# Side-chain swaps in a minibinder against a Bacteroidota protein

The target is a putative signal transducing protein from Bacteroidota.

Target sequence: MDKKVYYTKSKVEMMGVKNLLESEGIECYEVDKVDSSYGGVFGDYQLMVDESDEEKAKALIEKFESE

Starting minibinder: SLRLLREIEELLVAYFPGPESELYRLFERFVSTPLGQREERRRALDRLLRALRRAPGISESRYENLAAMIREYQARMDAIAARRAAAQ

Co-folded model of the target and the binder:
Amino acid sequence: MDKKVYYTKSKVEMMGVKNLLESEGIECYEVDKVDSSYGGVFGDYQLMVDESDEEKAKALIEKFESE
Amino acid sequence: SLRLLREIEELLVAYFPGPESELYRLFERFVSTPLGQREERRRALDRLLRALRRAPGISESRYENLAAMIREYQARMDAIAARRAAAQ
């Protein structure tokens, strides 16, 4: 079951976090929030990982955010 | 590192507004270059800084501030990549 581990309105933030997770061997993918309005998404990006990677991914992101 | 990334993005948007900014595209490419591709990341950095130096309205202080922040981000990514390589 895929889990959301990160949300941002910034494409570069999303790319930076994705790059970090992949460098640590975590497969992830981004999802645009377009389920209710195709043109009304305000650049909303979610990063999804497999449930087995959720805890590690969140720890890496927390460290990346705080440092 | 994410806060530094946010600060760089905010300054780029503030200094060079517009959705089609070459600088923003170059920054995006720099940020998205895989950490294990150090040479490619260095080339992306060089392209970004060259474009920044030539940007219309850039001042010496704006250039030096942004360049210093971008180089700091690069150094942090290099440290992560080196740590990963050492663990293999």

All structures and outcomes described here are computed predictions, and none has been measured.

## The binder's N-terminus and accompanying sites

The first design makes two binder swaps, Leu2Met and Ile80Leu. Leu2, in helix 1, rests against the target's Tyr6, Glu13, Val17, Phe64 and Glu65 and shares a backbone hydrogen bond with Phe64; Ile80, in helix 4, touches target Leu20. The pair is expected to reduce affinity, so the starting sequence remains the incumbent, the best design so far. Leu80 adds target Phe64, but Met2 loses Tyr6, Glu13 and the backbone bond, suggesting that flexible methionine fits less snugly than branched leucine.

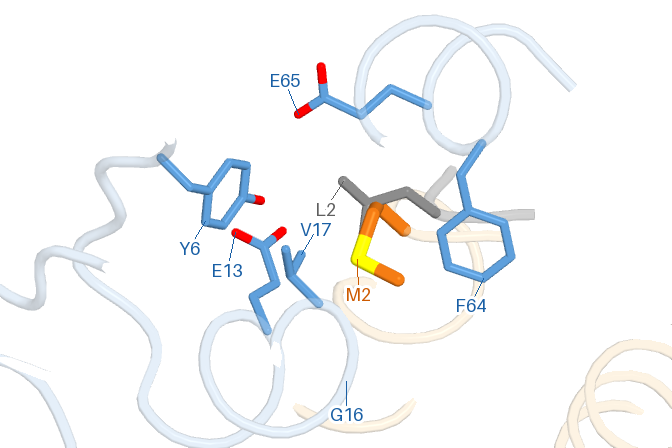
Binder swap Leu2Met, with the old side chain in gray, the new in orange, and target residues including Val17 and Phe64 in blue. Dashes in these pictures mark polar contacts in a single prediction; the description keeps to bonds found in a majority of the models.

The next design combines Ser1Asn, Leu2Phe, Arg6Leu and Glu28Arg. Next to Leu2, Ser1 bonds through its backbone to target Phe64 and Glu67, while Arg6 and helix 2's Glu28 form salt bridges with target Glu13 and Lys11, respectively. These swaps are expected to reduce affinity. Phe2 finds broad contact and Leu6 reaches target Lys9 and Phe42, but both salt bridges and the N-terminal backbone bonds disappear, plausibly outweighing the new packing.

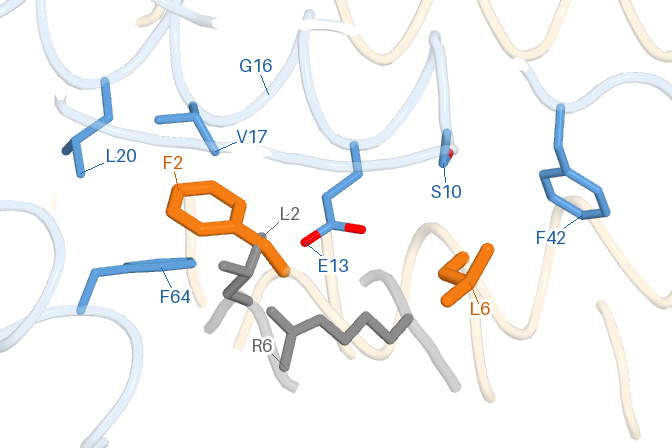
Leu2Phe and Arg6Leu beside target Glu13, Val17, Phe42 and Phe64.

Leu2Lys comes with Phe27Tyr, Ile80Val and Arg84Lys. Beyond the contacts of Leu2 and Ile80, these involve Phe27, which touches target Val12, and Arg84, which lies against target Ser23 and Glu24 and bonds to the Ser23 backbone. The combination is expected to reduce affinity sharply. No reliable pose emerges. Placing a charge beside the target's nonpolar Val17 and Phe64 may be costly, but that effect is not isolated.

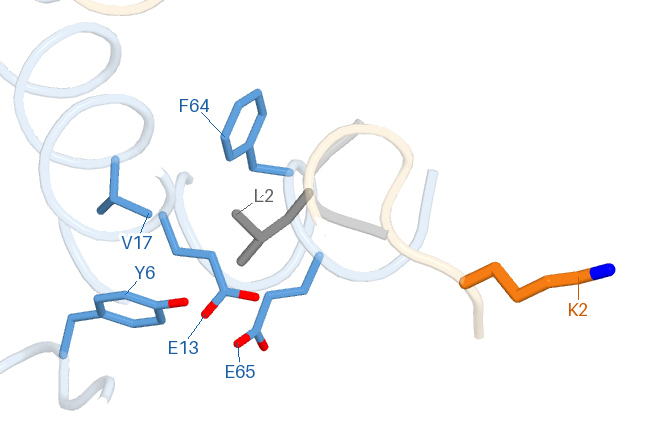
Leu2Lys laid onto the incumbent's pose, near target Val17 and Phe64.

## Helix 2, its following loop and flanking contacts

Another design carries Glu9Leu, Tyr24Trp, Val31Ile and Pro34Tyr. Binder Glu9, Tyr24 and Val31 surround target Val12, with Glu9 also bonding to target Ser10; Val31 makes a backbone hydrogen bond to target Asn19, which the loop residue Pro34 only grazes. A large reduction in affinity is expected. The binder cannot be placed with confidence, so crowding by the larger side chains is only a conjecture.

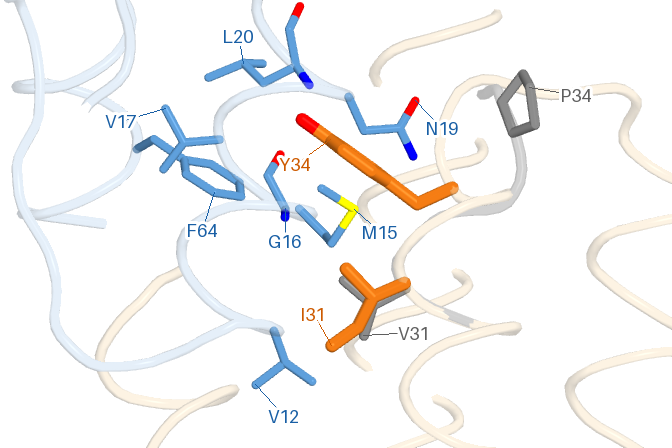
Val31Ile and Pro34Tyr laid onto the incumbent's pose, with target Val12, Met15 and Asn19.

Glu9Ser and Leu35Phe alter the partner of target Ser10 and a loop leucine that touches target Asn19 and Ser23. Predicted affinity is about unchanged, and the incumbent stays. Ser9 loses its hydrogen bond and scarcely reaches target Val12, while Phe35 gives up a backbone bond to Asn19 but adds target Leu20. Either the lost contacts matter little or the added packing offsets them.

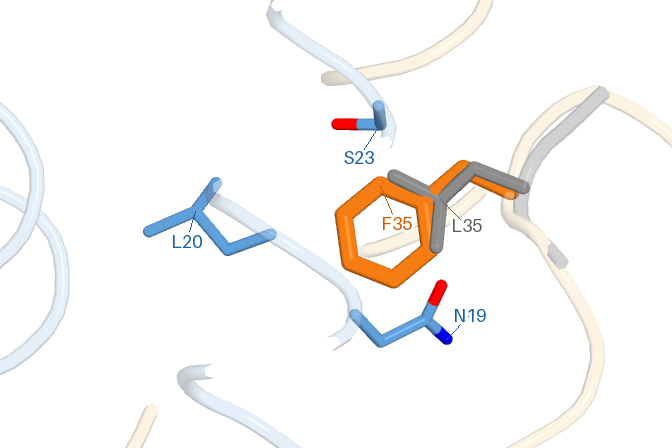
Leu35Phe alongside target Asn19, Leu20 and Ser23.

Leu2Asn, Glu28Tyr, Val31Ser and Pro34His together change the N-terminal leucine, the partner of target Lys11, the valine against target Val12 and Met15, and the proline near target Asn19. They are expected to reduce affinity greatly. There is no dependable pose to inspect, although removing two nonpolar side chains and a charge pair at once could account for the decline.

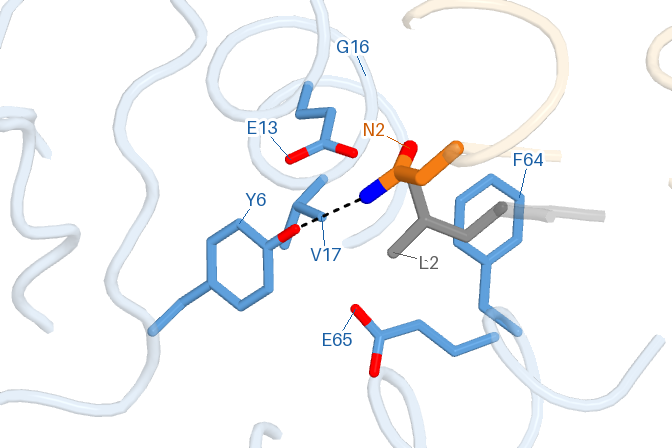
Leu2Asn with target Tyr6, Glu13, Val17 and Phe64.

Glu28Asp shortens the acid paired with target Lys11, and Arg84Gln removes the charge beside target Ser23 and Glu24. Affinity is expected to hold roughly steady, and neither swap is kept. Asp28 preserves the salt bridge, and Gln84 hydrogen-bonds to both Ser23 and Glu24. Each replacement appears to do much of its predecessor's job.

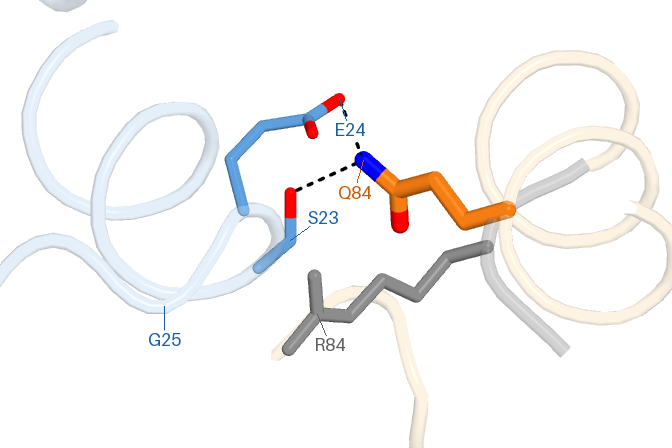
Arg84Gln next to target Ser23, Glu24 and Gly25.

Leu2Phe returns with Pro34Tyr, Leu35Thr and Arg83Thr. The old residues meet the target at its Val17 and Phe64 patch (Leu2), around Asn19 (Pro34 and Leu35), and near the like-charged Lys63 (Arg83). This design is expected to reduce affinity severely and yields no trustworthy pose. Any relief of charge repulsion seems overwhelmed, but the responsible swap cannot be identified.

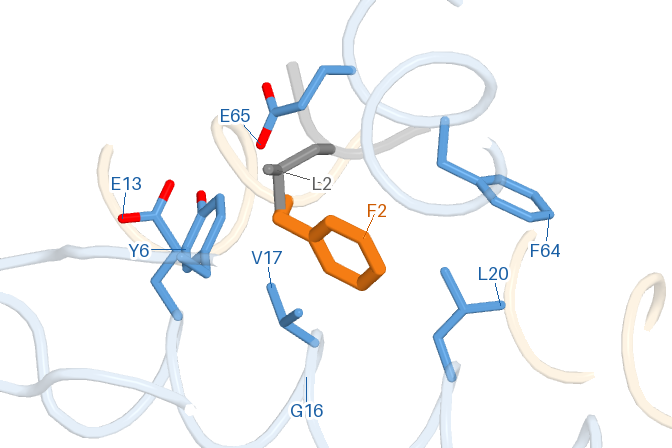
Leu2Phe among target Val17, Leu20, Phe64 and Glu65.

## The surfaces around target Val12 and Phe64

Tyr24Met and Ile80Arg replace residues resting on target Val12 and Leu20, respectively. Little change in affinity is expected, which leaves the incumbent in place. Arg80 keeps Leu20 and adds a salt bridge to target Glu67, but Met24 hardly meets Val12, and binder Leu35 loses its backbone bond to target Asn19. Gains and losses may cancel.

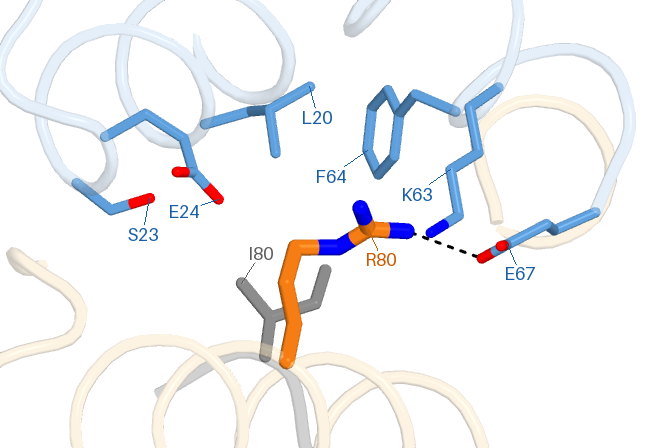
Ile80Arg near target Leu20, Glu24 and Glu67.

Leu2Asn is now paired with Ser32Ala, changing the leucine at target Val17 and Phe64 and a helix 2 serine against target Met15. The pair is expected to reduce affinity. Asn2 retains only target Glu13 and Phe64, without the backbone bond, and Ala32 just brushes Met15. A small polar residue probably covers the patch less well than leucine, though Ser32Ala may contribute.

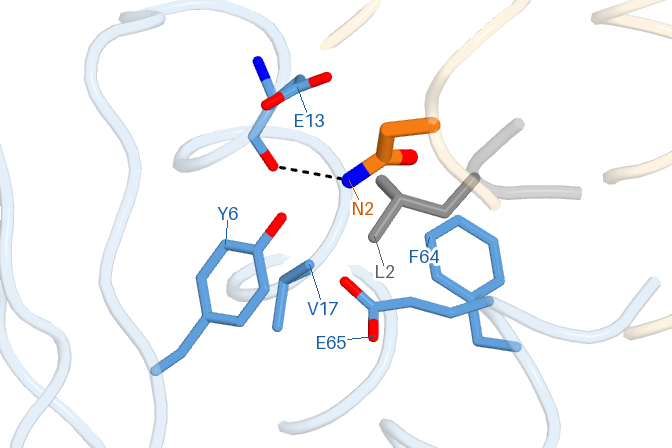
Leu2Asn beside target Glu13, Val17, Phe64 and Glu65.

Tyr24Ile and Thr33Tyr change a contact with target Val12 and a loop residue whose backbone bonds to target Asn19. The expected result is a steep reduction in affinity. With no credible pose, contacts offer no explanation; a β-branched residue in helix 2 or a bulky ring in the loop might disturb the local shape.

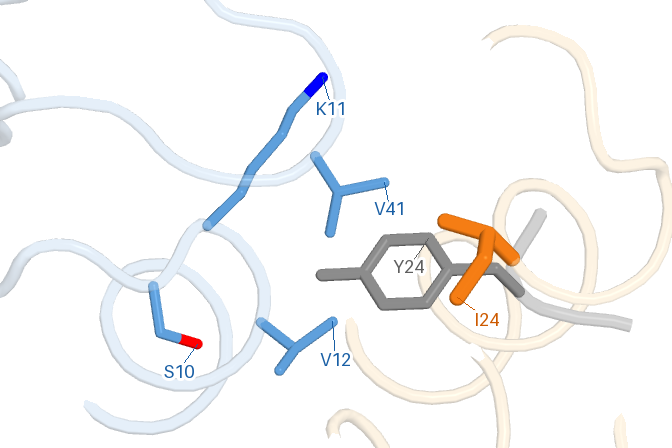
Tyr24Ile with target Ser10, Lys11, Val12 and Val41.

Ser1Leu and Leu35Ile replace the serine bonded to target Phe64 and Glu67 and the leucine against target Asn19 and Ser23. This design is expected to enhance affinity and becomes the incumbent. Leu1 keeps both backbone bonds and reaches target Leu20, as binder Met77 now does too. Ile35 retains Ser23 and the backbone bond to Asn19, while binder Leu2 loses target Tyr6 and Glu13. Better burial of Leu20 is a plausible reason, although neither swap is tested alone.

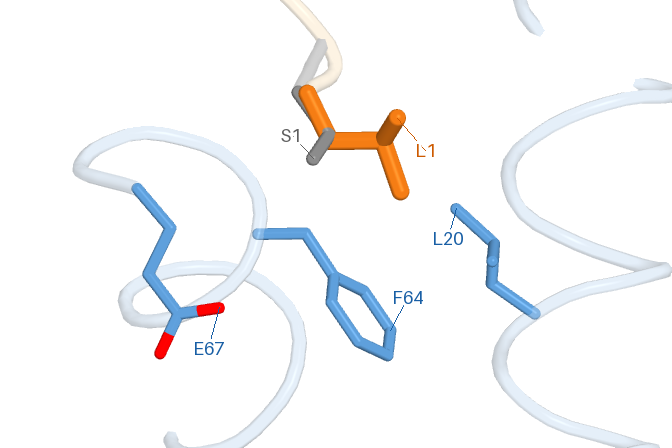
Ser1Leu beside target Leu20, Phe64 and Glu67.

On this new background come Leu2Met and Arg84Asn. Leu2 now touches target Val17, Phe64 and Glu65, and Arg84 still lies against target Ser23 and Glu24. The swaps are expected to reduce affinity. Met2 keeps its neighbours but again loses the backbone bond, Asn84 keeps only the bond to Ser23, and binder Arg6 loses contacts with target Tyr6, Glu13 and Glu65. The repeated pattern casts suspicion on methionine, without excluding a cost at position 84.

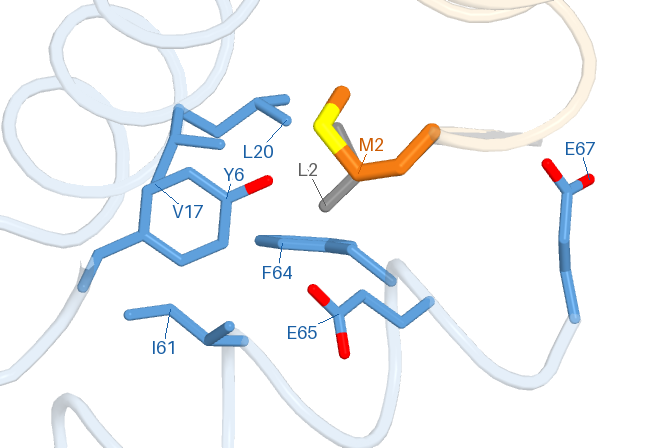
Leu2Met among target Tyr6, Val17, Phe64 and Glu65.

## The target's acidic residues and the binder's periphery

Glu9Ile is combined with Glu20Gln. Binder Glu9 bonds to target Ser10 but sits near the like charge of target Glu13; Glu20, in helix 2, has no persistent target contact. The pair is expected to enhance affinity, and both swaps are carried forward. Ile9 lies against target Val12 and Glu13, binder Leu5 also gains Glu13, and Gln20 stays uninvolved. Trading repulsion for packing probably helps. Charge removal alone may be insufficient, since the Ser9 design was neutral, and the Leu9 design shows that a nonpolar residue here is no guarantee.

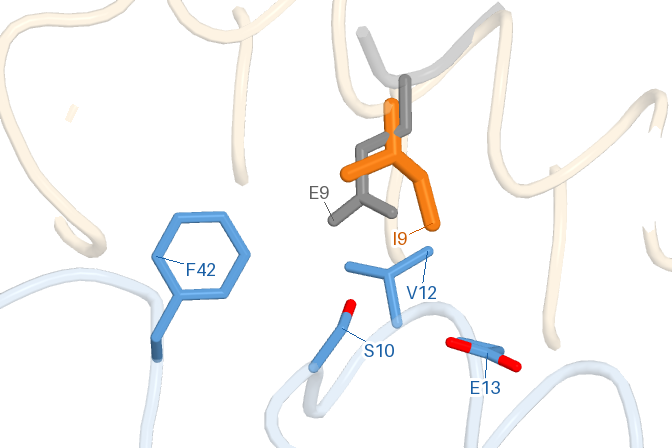
Glu9Ile near target Ser10, Val12, Glu13 and Phe42.

Glu22Arg in helix 2 and Ile70Val in helix 4 both alter residues that lack stable contact with the target. They are expected to reduce affinity markedly, and the complex is no longer confidently placed. Interface contacts do not explain this; an effect on the binder's own fold or charge balance is possible.

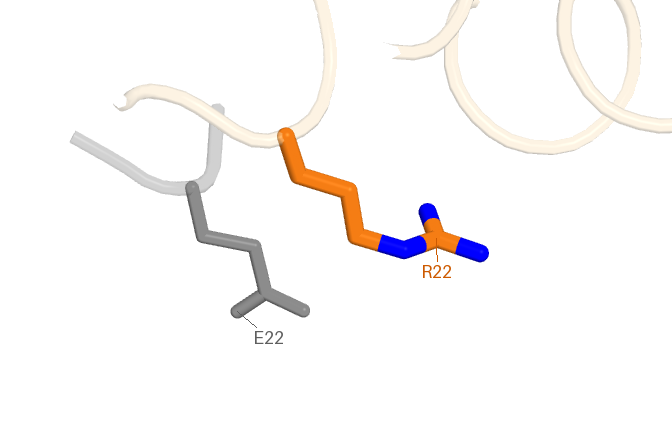
Glu22Arg, with no target residue close enough to be drawn.

Ala14Arg and Pro19Thr accompany a repeat of Tyr24Met and Ile80Arg. Ala14 has no regular target partner, the loop residue Pro19 touches target Gly40 and Val41, Tyr24 meets target Val12, and Ile80 now only skims target Leu20, Ser23 and Glu24. The set is expected to enhance affinity, and all four swaps enter the incumbent. Arg80 lies along target Leu20 and Phe64 and forms salt bridges with Glu24 and Glu67. Met24 keeps Val12, while Arg14 and Thr19 make no lasting contact. Arginine's hydrocarbon stem and charged tip seem suited to this nonpolar patch edged with acids. Because Tyr24Met and Ile80Arg were neutral earlier, however, the gain presumably depends on the background or the accompanying swaps.

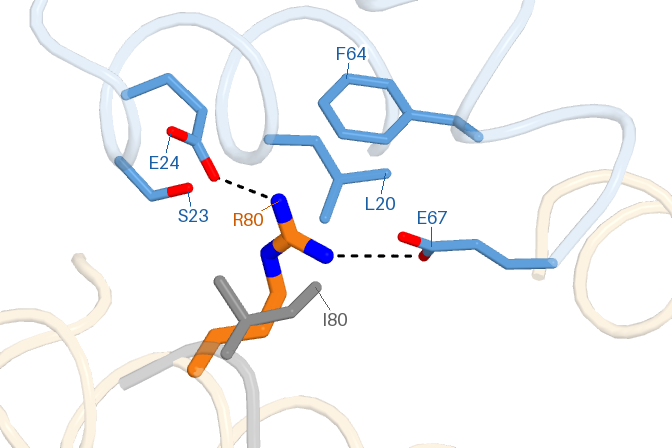
Ile80Arg with target Leu20, Glu24, Phe64 and Glu67.

Ile9Met is combined with three helix 4 swaps, Arg76Lys, Met77Phe and Arg80Leu. Ile9 touches target Val12 and Glu13, Arg76 bonds to the backbone of target Glu67, Met77 touches target Leu20, and Arg80 bridges target Glu24 and Glu67. This design is expected to reduce affinity substantially. Met9 and Phe77 still meet the target, but Lys76 loses the hydrogen bond and Leu80 makes only glancing contact. Losing these polar links, along with the salt bridge from binder Glu28 to target Lys11, is a likely cause.

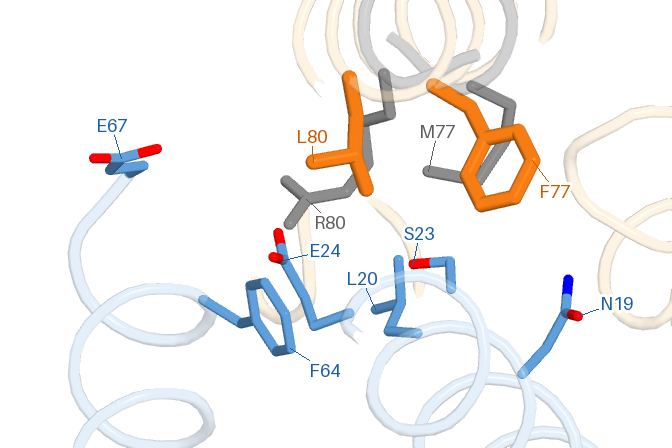
Arg80Leu and Met77Phe near target Leu20, Glu24, Phe64 and Glu67.

## The interface as a whole

The best design overall carries Ser1Leu, Glu9Ile, Ala14Arg, Pro19Thr, Glu20Gln, Tyr24Met, Leu35Ile and Ile80Arg. Together these are expected to enhance affinity greatly over the start, and the interface is confidently predicted.

Final minibinder: LLRLLREIIELLVRYFPGTQSELMRLFERFVSTPIGQREERRRALDRLLRALRRAPGISESRYENLAAMIREYQARMDARAARRAAAQ

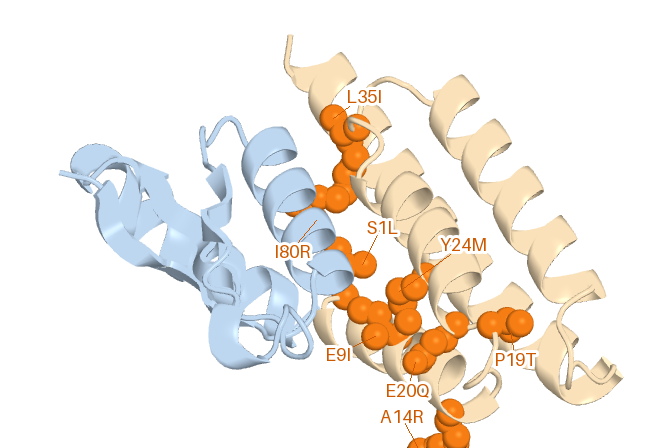
The final complex, with the target in pale blue, the binder in pale orange, and side chains that differ from the start as orange spheres.

The predictions favor a binder that covers the target's Val17, Leu20 and Phe64 with nonpolar side chains, here Leu1, Leu2 and Met77, while its N-terminal backbone bonds to target Phe64 and Glu67. A second nonpolar group, binder Ile9, Met24 and Phe27, surrounds target Val12. The backbones of binder Val31 and Thr33 hold target Asn19, and Ile35 rests on target Ser23.

Around these patches, the predictions favor complementary charge: binder Arg6 for target Glu13 and Glu65, Arg80 for target Glu24 and Glu67, and an acid at position 28 for target Lys11. Binder Arg76 adds a hydrogen bond to the backbone of target Glu67.

They disfavor replacing binder Leu2, since every design that does so has lower predicted affinity, and they caution against an acid at position 9, aromatic residues at 33 or 34, and stripping the arginines from 76 and 80. Even positions away from the interface cannot be assumed free to change. Because every design combines swaps, these preferences are inferences from combinations, and each may depend on the surrounding sequence.